# A helical minibinder against a response regulator from Plastoroseomonas hellenica

The chosen site on this Plastoroseomonas hellenica response regulator posed a problem of mixed chemistry. Tryptophan, proline, isoleucine, methionine and phenylalanine residues offered nonpolar surface across helices and loops, but they lay among glutamates and arginines. A binder had to cover the oily parts without stranding the neighbouring charges away from water.

The target sequence was: MDKKAAVLVVEDEWPIAEMIAHILRRLGYEVLGEAPSVRVAMDMIDGGPDLALLDIQLGRETSYPVADELARRGIPFAFVTSYSRQDLPERFARCLLLSKPFGERALQGLLNELQQARLTGSAGA

The starting design, a three-helix minibinder of 64 residues, was: MRRLRRRVARRARAYARKHGLRAAKRLLRRFIATRGPLAGDPLIGEMLTVLVETFFEVRKELRQ

Backbone model:
């Protein structure tokens, strides 16, 4: 378990996705991909991410279908968004959420929680 | 750093030409707002510099 996880980043603003990917790599994570839409994210899920970070608003659509598919596959994920927890559908009320703007330490803490969930095999329970 | 500059410039140019300068300005504002505490990071600062430079260049090109 010396290697850190492969992370899918779902974010429609590509410079923000690049910024998150930069921090992920600095923290020792592999970036599986940067998906700007639900369709691309769904395609990339087939590539087998270990973890995922999801913005909620992707242009005119939300990432909720992506979150549902990740949950179905048992892939730990967190929302990274300007939305508040109160805006989340009830089924995601217990999901990890990181507010924008954020610092590296906050993202590191979030990823540590997700990595622990993955390594213990706890998928959304 | 040099590969990052090249990649960001290419993506920014393509974005501005495809979506227009109003969209490019919105994208830039969101990037600035989201980085918050990360404003001091040299790589993220370099990304901002390249975004601004590239959008300015595209604006000049689109005027004539």
């Amino acid at each position: 378990m010396d290697k850190k996880a492969a992370v899918l980043v779902v974010e429609d603003e590509w410079p923000i996705a690049e910024m998150i990917a930069h921090i992920l790599r600095r923290l020792g994570y592999e970036v599986l991909g940067e998906a700007p839409s639900v369709r691309v994210a769904m395609d990339m899920i087939d590539g087998g991410p270990d973890l995922a970070l999801l913005d909620i608003q992707l242009g005119r659509e939300t990432s909720y279908p992506v979150a549902d598919e990740l949950a179905r596959r048992g892939i730990p994920f967190a929302f990274v968004t300007s939305y508040s927890r109160q805006d989340l559908p009830e089924r995601f009320a217990r999901c990890l959420l990181l507010s924008k703007p954020f610092g590296e330490r906050a993202l590191q803490g979030l990823l540590n929680e997700l990595q622990q969930a993955r390594l213990t095999g706890s998928a959304g329970a | 750093m040099r590969r990052l500059r090249r990649r960001v410039a290419r993506r920014a140019r393509a974005y501005a030409r495809k979506h227009g300068l109003r969209a490019a300005k919105r994208l830039l504002r969101r990037f600035i707002a989201t980085r918050g505490p990360l404003a001091g990071d040299p790589l993220i600062g370099e990304m901002l510099t390249v975004l601004v430079e590239t959008f300015f260049e595209v604006r000049k090109e689109l005027r004539q």

Every structure and every judgement about binding below was computed, and none was tested by experiment. Each variant was made from, and compared with, the best design so far, called the incumbent.

In the starting model, binder V8, R11, A12, Y15, L27 and L51 surrounded target W14. Binder R7, R11 and R30 formed salt bridges with target glutamates, while the binder's second helix and the following loop lay across target M19 and the K100–G103 loop.

## 1. L27F/R30W/L38N

With L27F/R30W/L38N, predicted affinity decreased sharply. In the binder's second helix, L27 had covered target W14 and P15, and R30 had paired with target E13. Binder loop residue L38 had rested on target M19, I23, G103 and E104. The variant could not be placed reliably. Losing a salt bridge and making a nonpolar contact polar were both plausible costs, but their effects could not be separated.

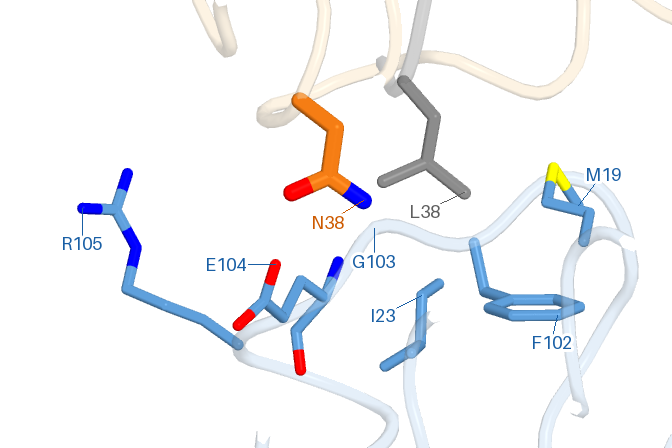
Binder L38N beside target M19, I23 and F102–R105, with the old side chain gray, the new one orange and target residues blue. The close-ups each come from a single predicted structure, whose polar contacts are dashed; the text follows the consensus of the predictions, so the two can differ.

## 2. F31I

F31I made the design far less likely to bind, by the model. From the binder's second helix, F31 had lain against target P15, I16 and M19, and no dependable arrangement emerged without it. Because isoleucine is also hydrophobic, the result suggested that the ring's reach or flat shape mattered.

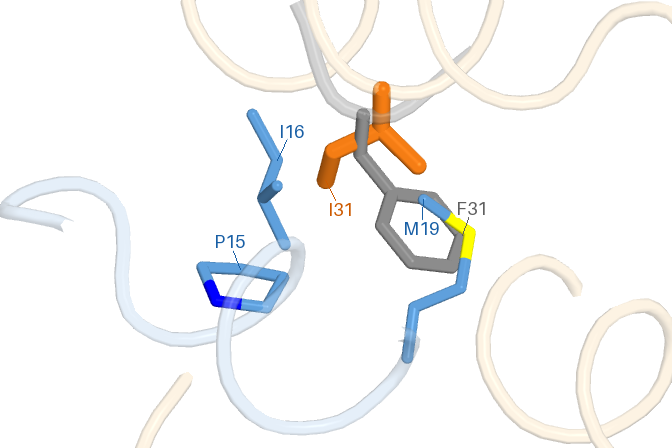
Binder F31I with target P15, I16 and M19.

## 3. L51W

After L51W, in the binder's third helix, the modelled interface deteriorated greatly. Tryptophan touched target W14 and P15 as leucine had, but binder F31 lost target I16, and binder T34 and R35 lost target M19. The bulky indole may have disturbed the seating of the second helix.

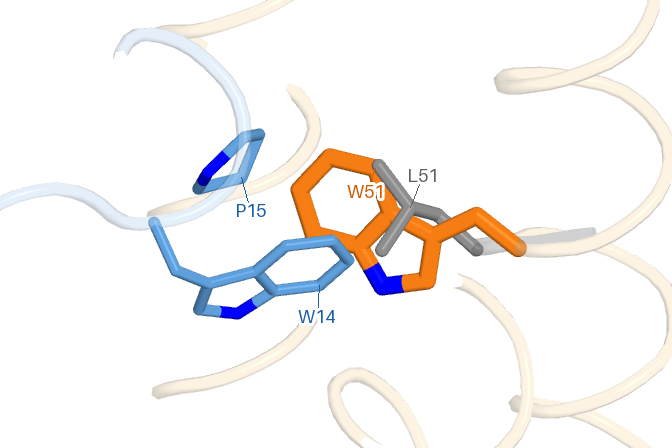
Binder L51W beside target W14 and P15.

## 4. L27F/A33F/D41Y

The combination L27F/A33F/D41Y brought a large decrease in predicted affinity. Binder loop residue D41 had hydrogen-bonded to target H22 and paired with target R26; in a shifted pose, tyrosine instead met target I16, M19 and K100–F102. Binder F27 kept the leucine's partners, F33 found no stable partner, and F31 and T34 lost target M19. The new packing apparently failed to compensate, although no single mutation could be blamed.

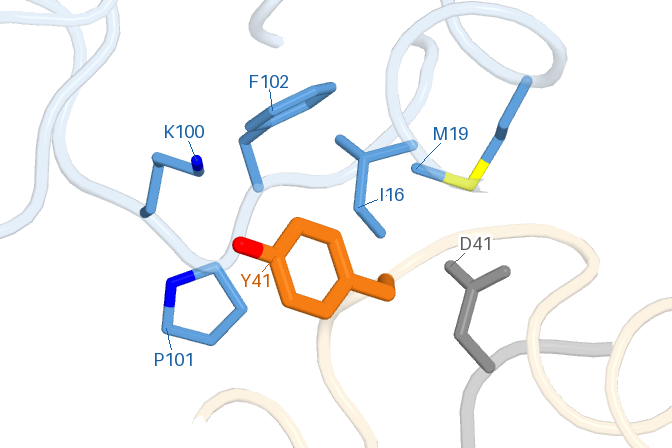
Binder D41Y near target I16, M19 and K100–F102, with the old binder laid onto the new pose.

## 5. M47Y

By the model, M47Y left the design much less likely to bind. This methionine of the binder's third helix had touched target P15 and E18, whereas tyrosine retained only E18. A rigid ring probably could not follow the surface as the flexible thioether had.

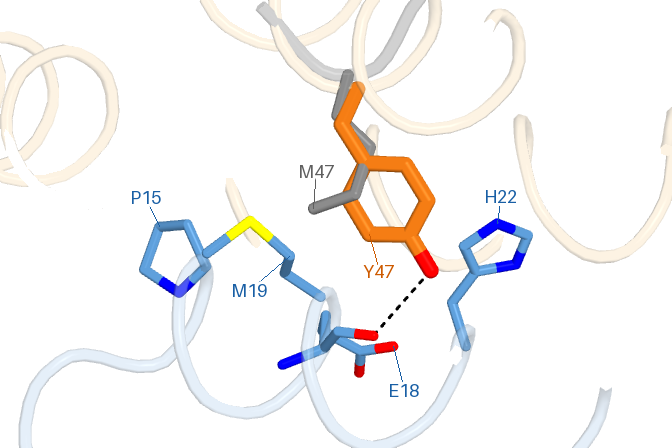
Binder M47Y with target P15, E18, M19 and H22.

## 6. A12W/P37S

A12W/P37S caused the modelled interface to deteriorate severely. Binder position 12 still touched target W14, but binder L51 lost target P15. In the binder's loop, P37 had fitted against target P101–G103, while serine only grazed F102 and G103. Losing proline's rigidity and nonpolar surface was a possible cause, though this was not tested alone.

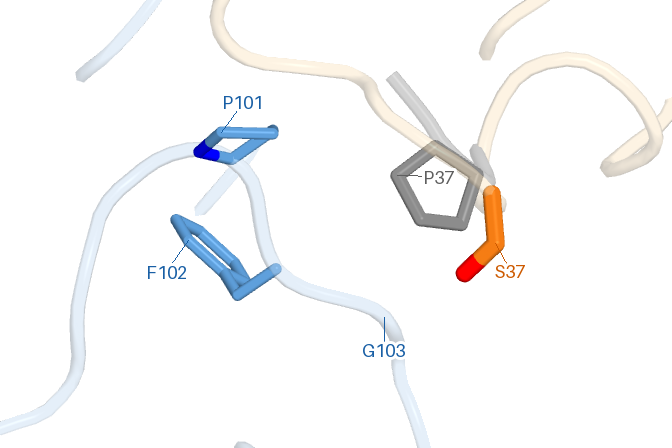
Binder P37S beside target P101, F102 and G103.

## 7. A12P/Y15F/G36H

For A12P/Y15F/G36H, predicted affinity fell steeply. Binder A12 and Y15 had flanked target W14, and binder G36 had brushed target P101. No trustworthy pose remained to explain the result. Proline may have disrupted the first helix, or histidine may have hindered the turn at the end of the second.

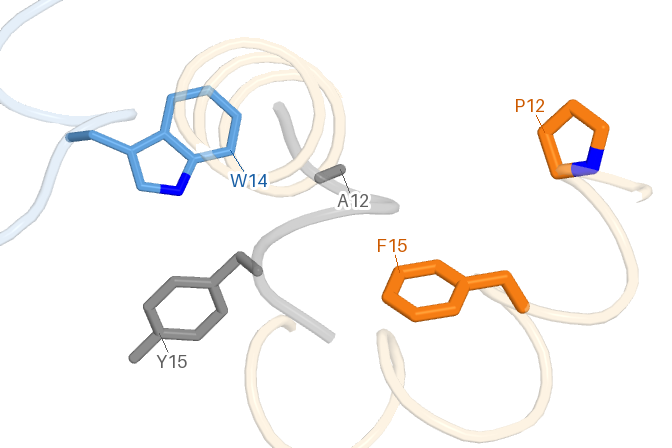
Binder A12P/Y15F around target W14, with the variant laid onto the earlier design's pose.

## 8. P37F

P37F decreased predicted affinity. Where proline had met target P101–G103, phenylalanine reached target I16, M19, I20, K100 and F102, with a hydrogen bond between its backbone and that of F102. However, binder F31 lost target I16, and binder T34 lost target M19 and K100. The ring seemed to win its surface at its neighbours' expense.

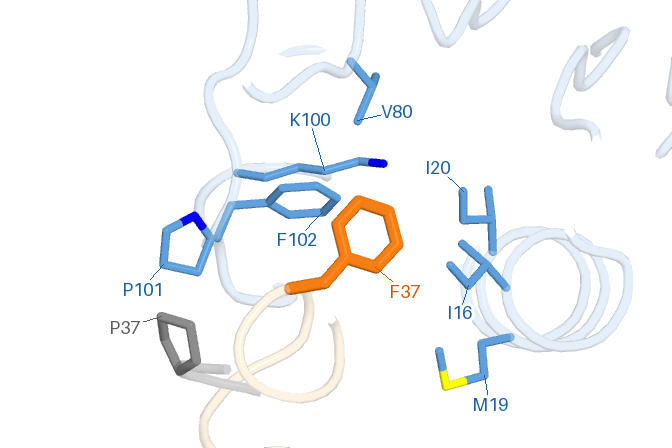
Binder P37F among target I16, M19, I20 and K100–F102, with the old binder laid onto the new pose.

## 9. F31K

The F31K variant was far less likely to bind, according to the model. Like F31I, it yielded no reliable complex. Lysine would bring a charge to nonpolar target P15, I16 and M19, and the two variants together implied a preference for phenylalanine's shape as well as its hydrophobicity.

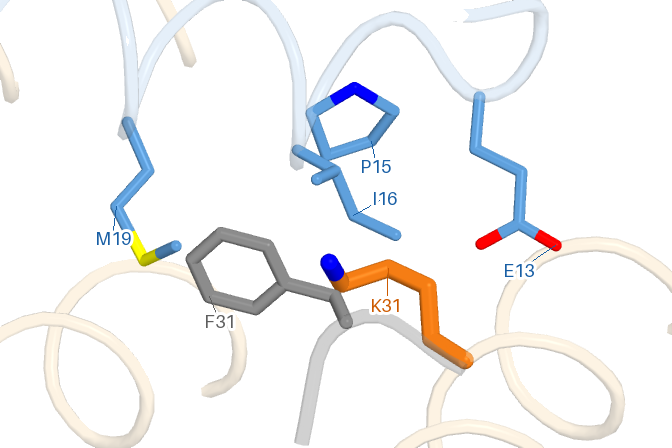
Binder F31K with target E13, P15, I16 and M19.

## 10. R30Y/L38M/L43P

R30Y/L38M/L43P left predicted affinity essentially unchanged, and the starting design remained the incumbent. Binder Y30 exchanged the salt bridge to target E13 for packing against E13 and I16. Binder M38 preserved the leucine's contacts, and P43 still met target H22. Elsewhere, binder L4 gained target H22, while binder T34 and R35 lost target M19. Either each mutation was tolerated or their effects cancelled.

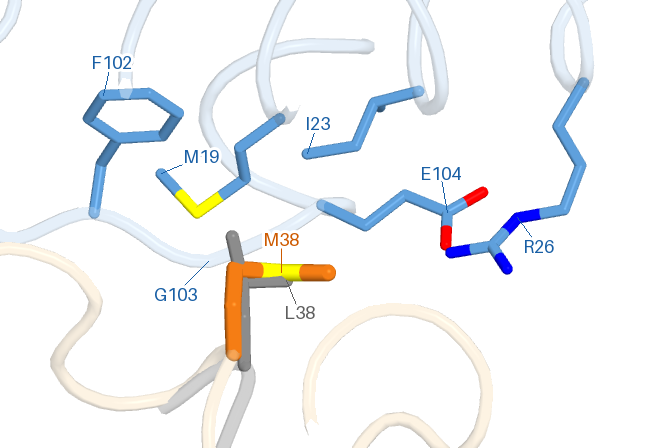
Binder L38M beside target M19, I23, R26 and F102–E104.

## 11. I44M

With I44M, the modelled interface deteriorated. Early in the binder's third helix, isoleucine had spanned target M19 and H22, but methionine kept only M19. Binder F31 and T34 also lost target I16 and M19, respectively, suggesting that the compact, branched side chain helped to seat the binder.

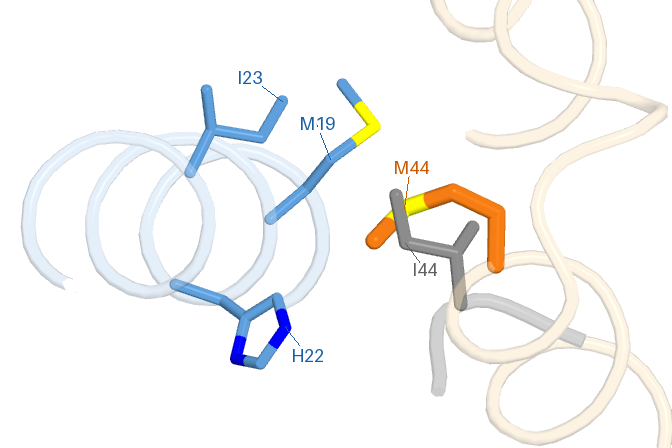
Binder I44M with target M19, H22 and I23.

## 12. R35Y

R35Y increased predicted affinity, and this variant became the incumbent. Near the end of the binder's second helix, arginine had touched only target M19, whereas tyrosine contacted target I16, M19, P101 and F102. An aromatic ring plausibly suited this nonpolar patch better than a charged group did. The pose shifted: binder L4, L38 and L43 gained target H22, P101 and M19, respectively, while binder F31 and T34 released M19.

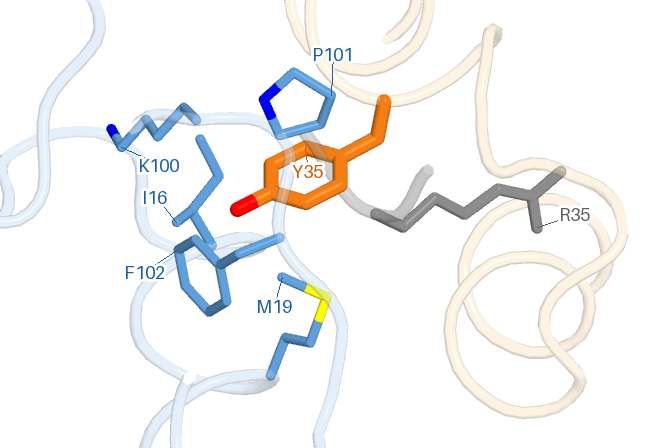
Binder R35Y among target I16, M19 and K100–F102.

## 13. A12W/L51F/T54E

With A12W/L51F/T54E, the modelled interface improved, and all three mutations were carried forward. Binder W12 stayed against target W14, and binder F51 reached target W14, P15 and E18, where the incumbent's leucine had met only W14. Position 54 made no lasting contact before or after, and binder F31 regained target M19.

Phenylalanine may have filled space at position 51 without the disturbance seen with tryptophan, but the background differed and credit could not be assigned. A12W, previously rejected alongside P37S, was at least acceptable here.

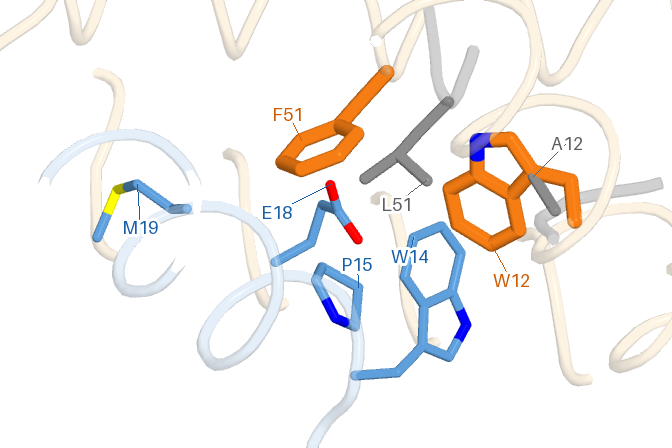
Binder A12W/L51F with target W14, P15, E18 and M19.

## 14. W12M/D41Y/I44F

The model judged W12M/D41Y/I44F much less likely to bind. Binder M12 still touched target W14, but Y41 lost the aspartate's light contact with target G103 and E104. Binder F44 added target M19 to the existing G103 contact, while binder Y35 lost target F102. Crowding near Y35 or a smaller cover for target W14 might have contributed.

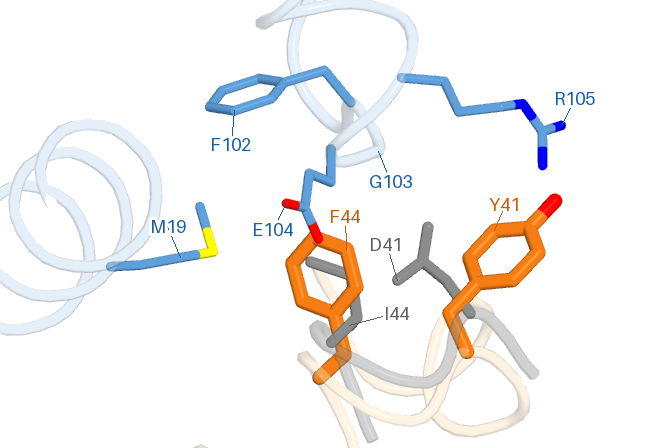
Binder D41Y/I44F near target M19 and F102–R105.

## 15. R11K/I44P

R11K/I44P greatly decreased predicted affinity. Binder K11 retained the arginine's packing against target W14 and its salt bridges to target E18 and E34, whereas binder P44 lost the isoleucine's contact with target G103. Proline, which also removes a backbone hydrogen-bond donor, seemed the likelier cause, although a cost from lysine was not excluded.

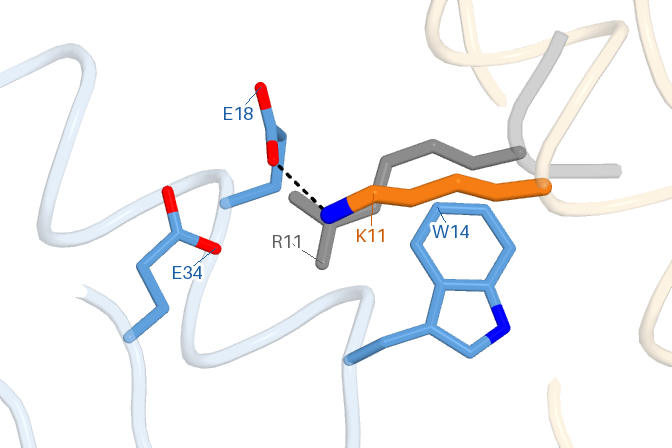
Binder R11K with target W14, E18 and E34.

## 16. R7Y/R11Y

Following R7Y/R11Y, the modelled interface deteriorated drastically, and no credible pose was found. Both arginines of the binder's first helix had paired with target E18, and R11 also with target E34. Neutral tyrosines could not replace those salt bridges, which suggested that this acidic patch needed positive partners.

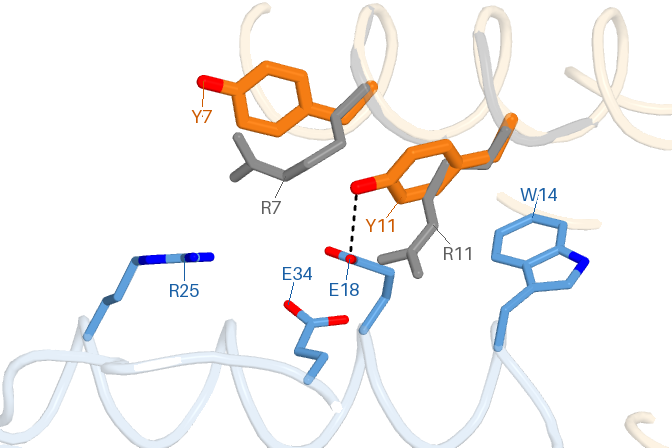
Binder R7Y/R11Y near target W14, E18, R25 and E34.

## 17. V8E

V8E made binding far less likely in the model. Valine, in the binder's first helix, had only skimmed target W14 and E18, but glutamate placed a negative charge near E18. Binder Y35 and I44 also lost target F102 and G103, respectively. Repulsion was the probable cause, illustrating how a position with little contact can still constrain charge.

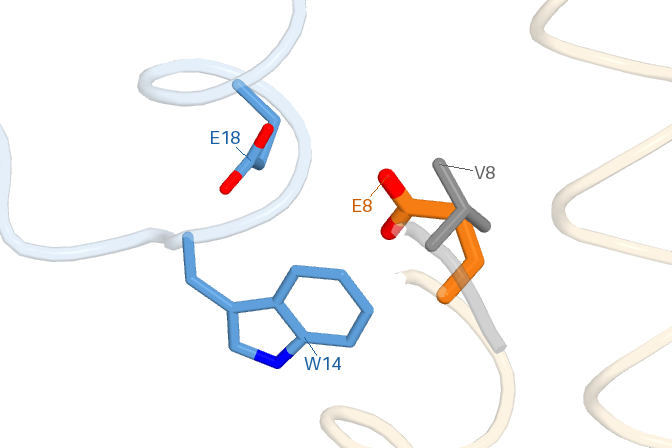
Binder V8E beside target W14 and E18.

## 18. T34Q/L43A

T34Q/L43A was more likely to bind, by the model, and replaced the incumbent. Binder T34 had rested on target P101, while glutamine only brushed target I16, S82, K100 and P101. At the start of the third helix, binder A43 kept target I23 and R26 and exchanged H22 for E104. Binder D41 now lay against target G103 and hydrogen-bonded to the backbone of target E104, despite their like charges. The smaller alanine may have let the loop settle closer, but neither mutation was tested alone.

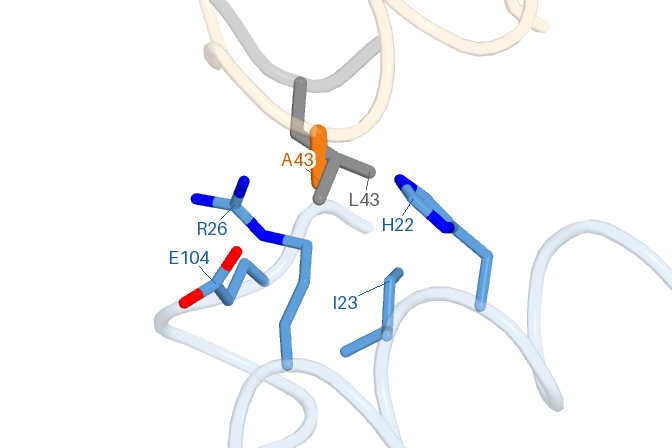
Binder L43A with target H22, I23, R26 and E104.

## 19. R11E/L27F/F31W

With R11E/L27F/F31W, predicted affinity decreased by a wide margin. Binder E11 still touched target W14, but lost the salt bridges to target E18 and E34 and set a like charge beside E18. Binder F27 and W31 kept their predecessors' partners, though binder Y35 lost target F102. Charge reversal offered the simplest explanation, with the larger rings possibly adding strain.

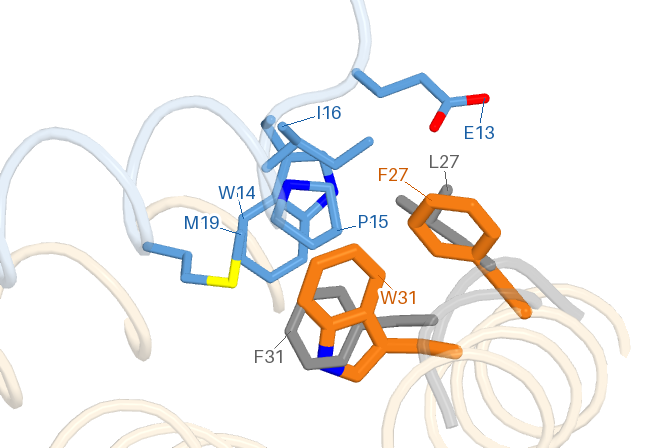
Binder L27F/F31W near target E13–I16 and M19.

## What the predictions favored

The best design was variant 18, which carried A12W/T34Q/R35Y/L43A/L51F/T54E. Its interface was modelled with confidence, and its predicted affinity was far above that of the starting design.

Its sequence was: MRRLRRRVARRWRAYARKHGLRAAKRLLRRFIAQYGPLAGDPAIGEMLTVFVEEFFEVRKELRQ

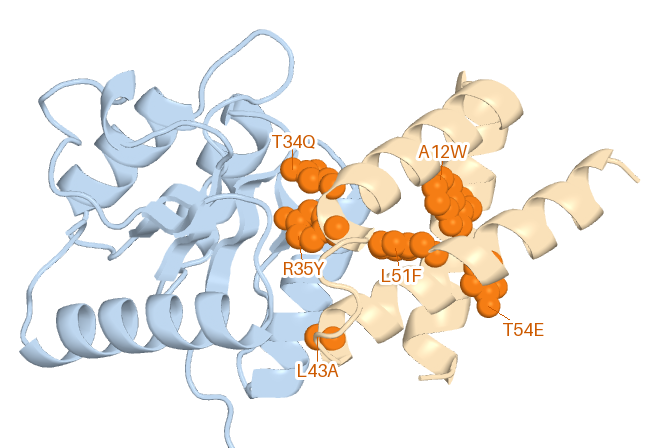
The final complex, with the target pale blue, the binder pale orange and side chains that differ from the start as orange spheres.

The predictions favored an aromatic centre. Binder F31 covered target P15, I16 and M19, and binder Y35 joined target M19 to P101 and F102; R35Y was the only gain traced to a single mutation. Binder W12, Y15, L27 and F51 enclosed target W14, while flexible binder M47 lay across target E18, M19 and H22.

Around that centre, the preferred models placed complementary charges: binder R7 and R11 at target E18, R11 also at target E34, binder R30 at target E13, and binder E46 at target R26. Of these, R30 appeared replaceable in at least one combination. Near target G103 and E104, they retained the compact binder residues D41, A43 and I44.

The predictions disfavored acidic residues facing target E18, the joint loss of binder R7 and R11, and isoleucine or lysine at binder position 31. Tryptophan at 51, tyrosine at 47 and phenylalanine at 37 also fared poorly, as did every variant that altered D41 or I44. Added bulk appeared useful only where it fitted the surface well enough to outweigh the contacts it displaced.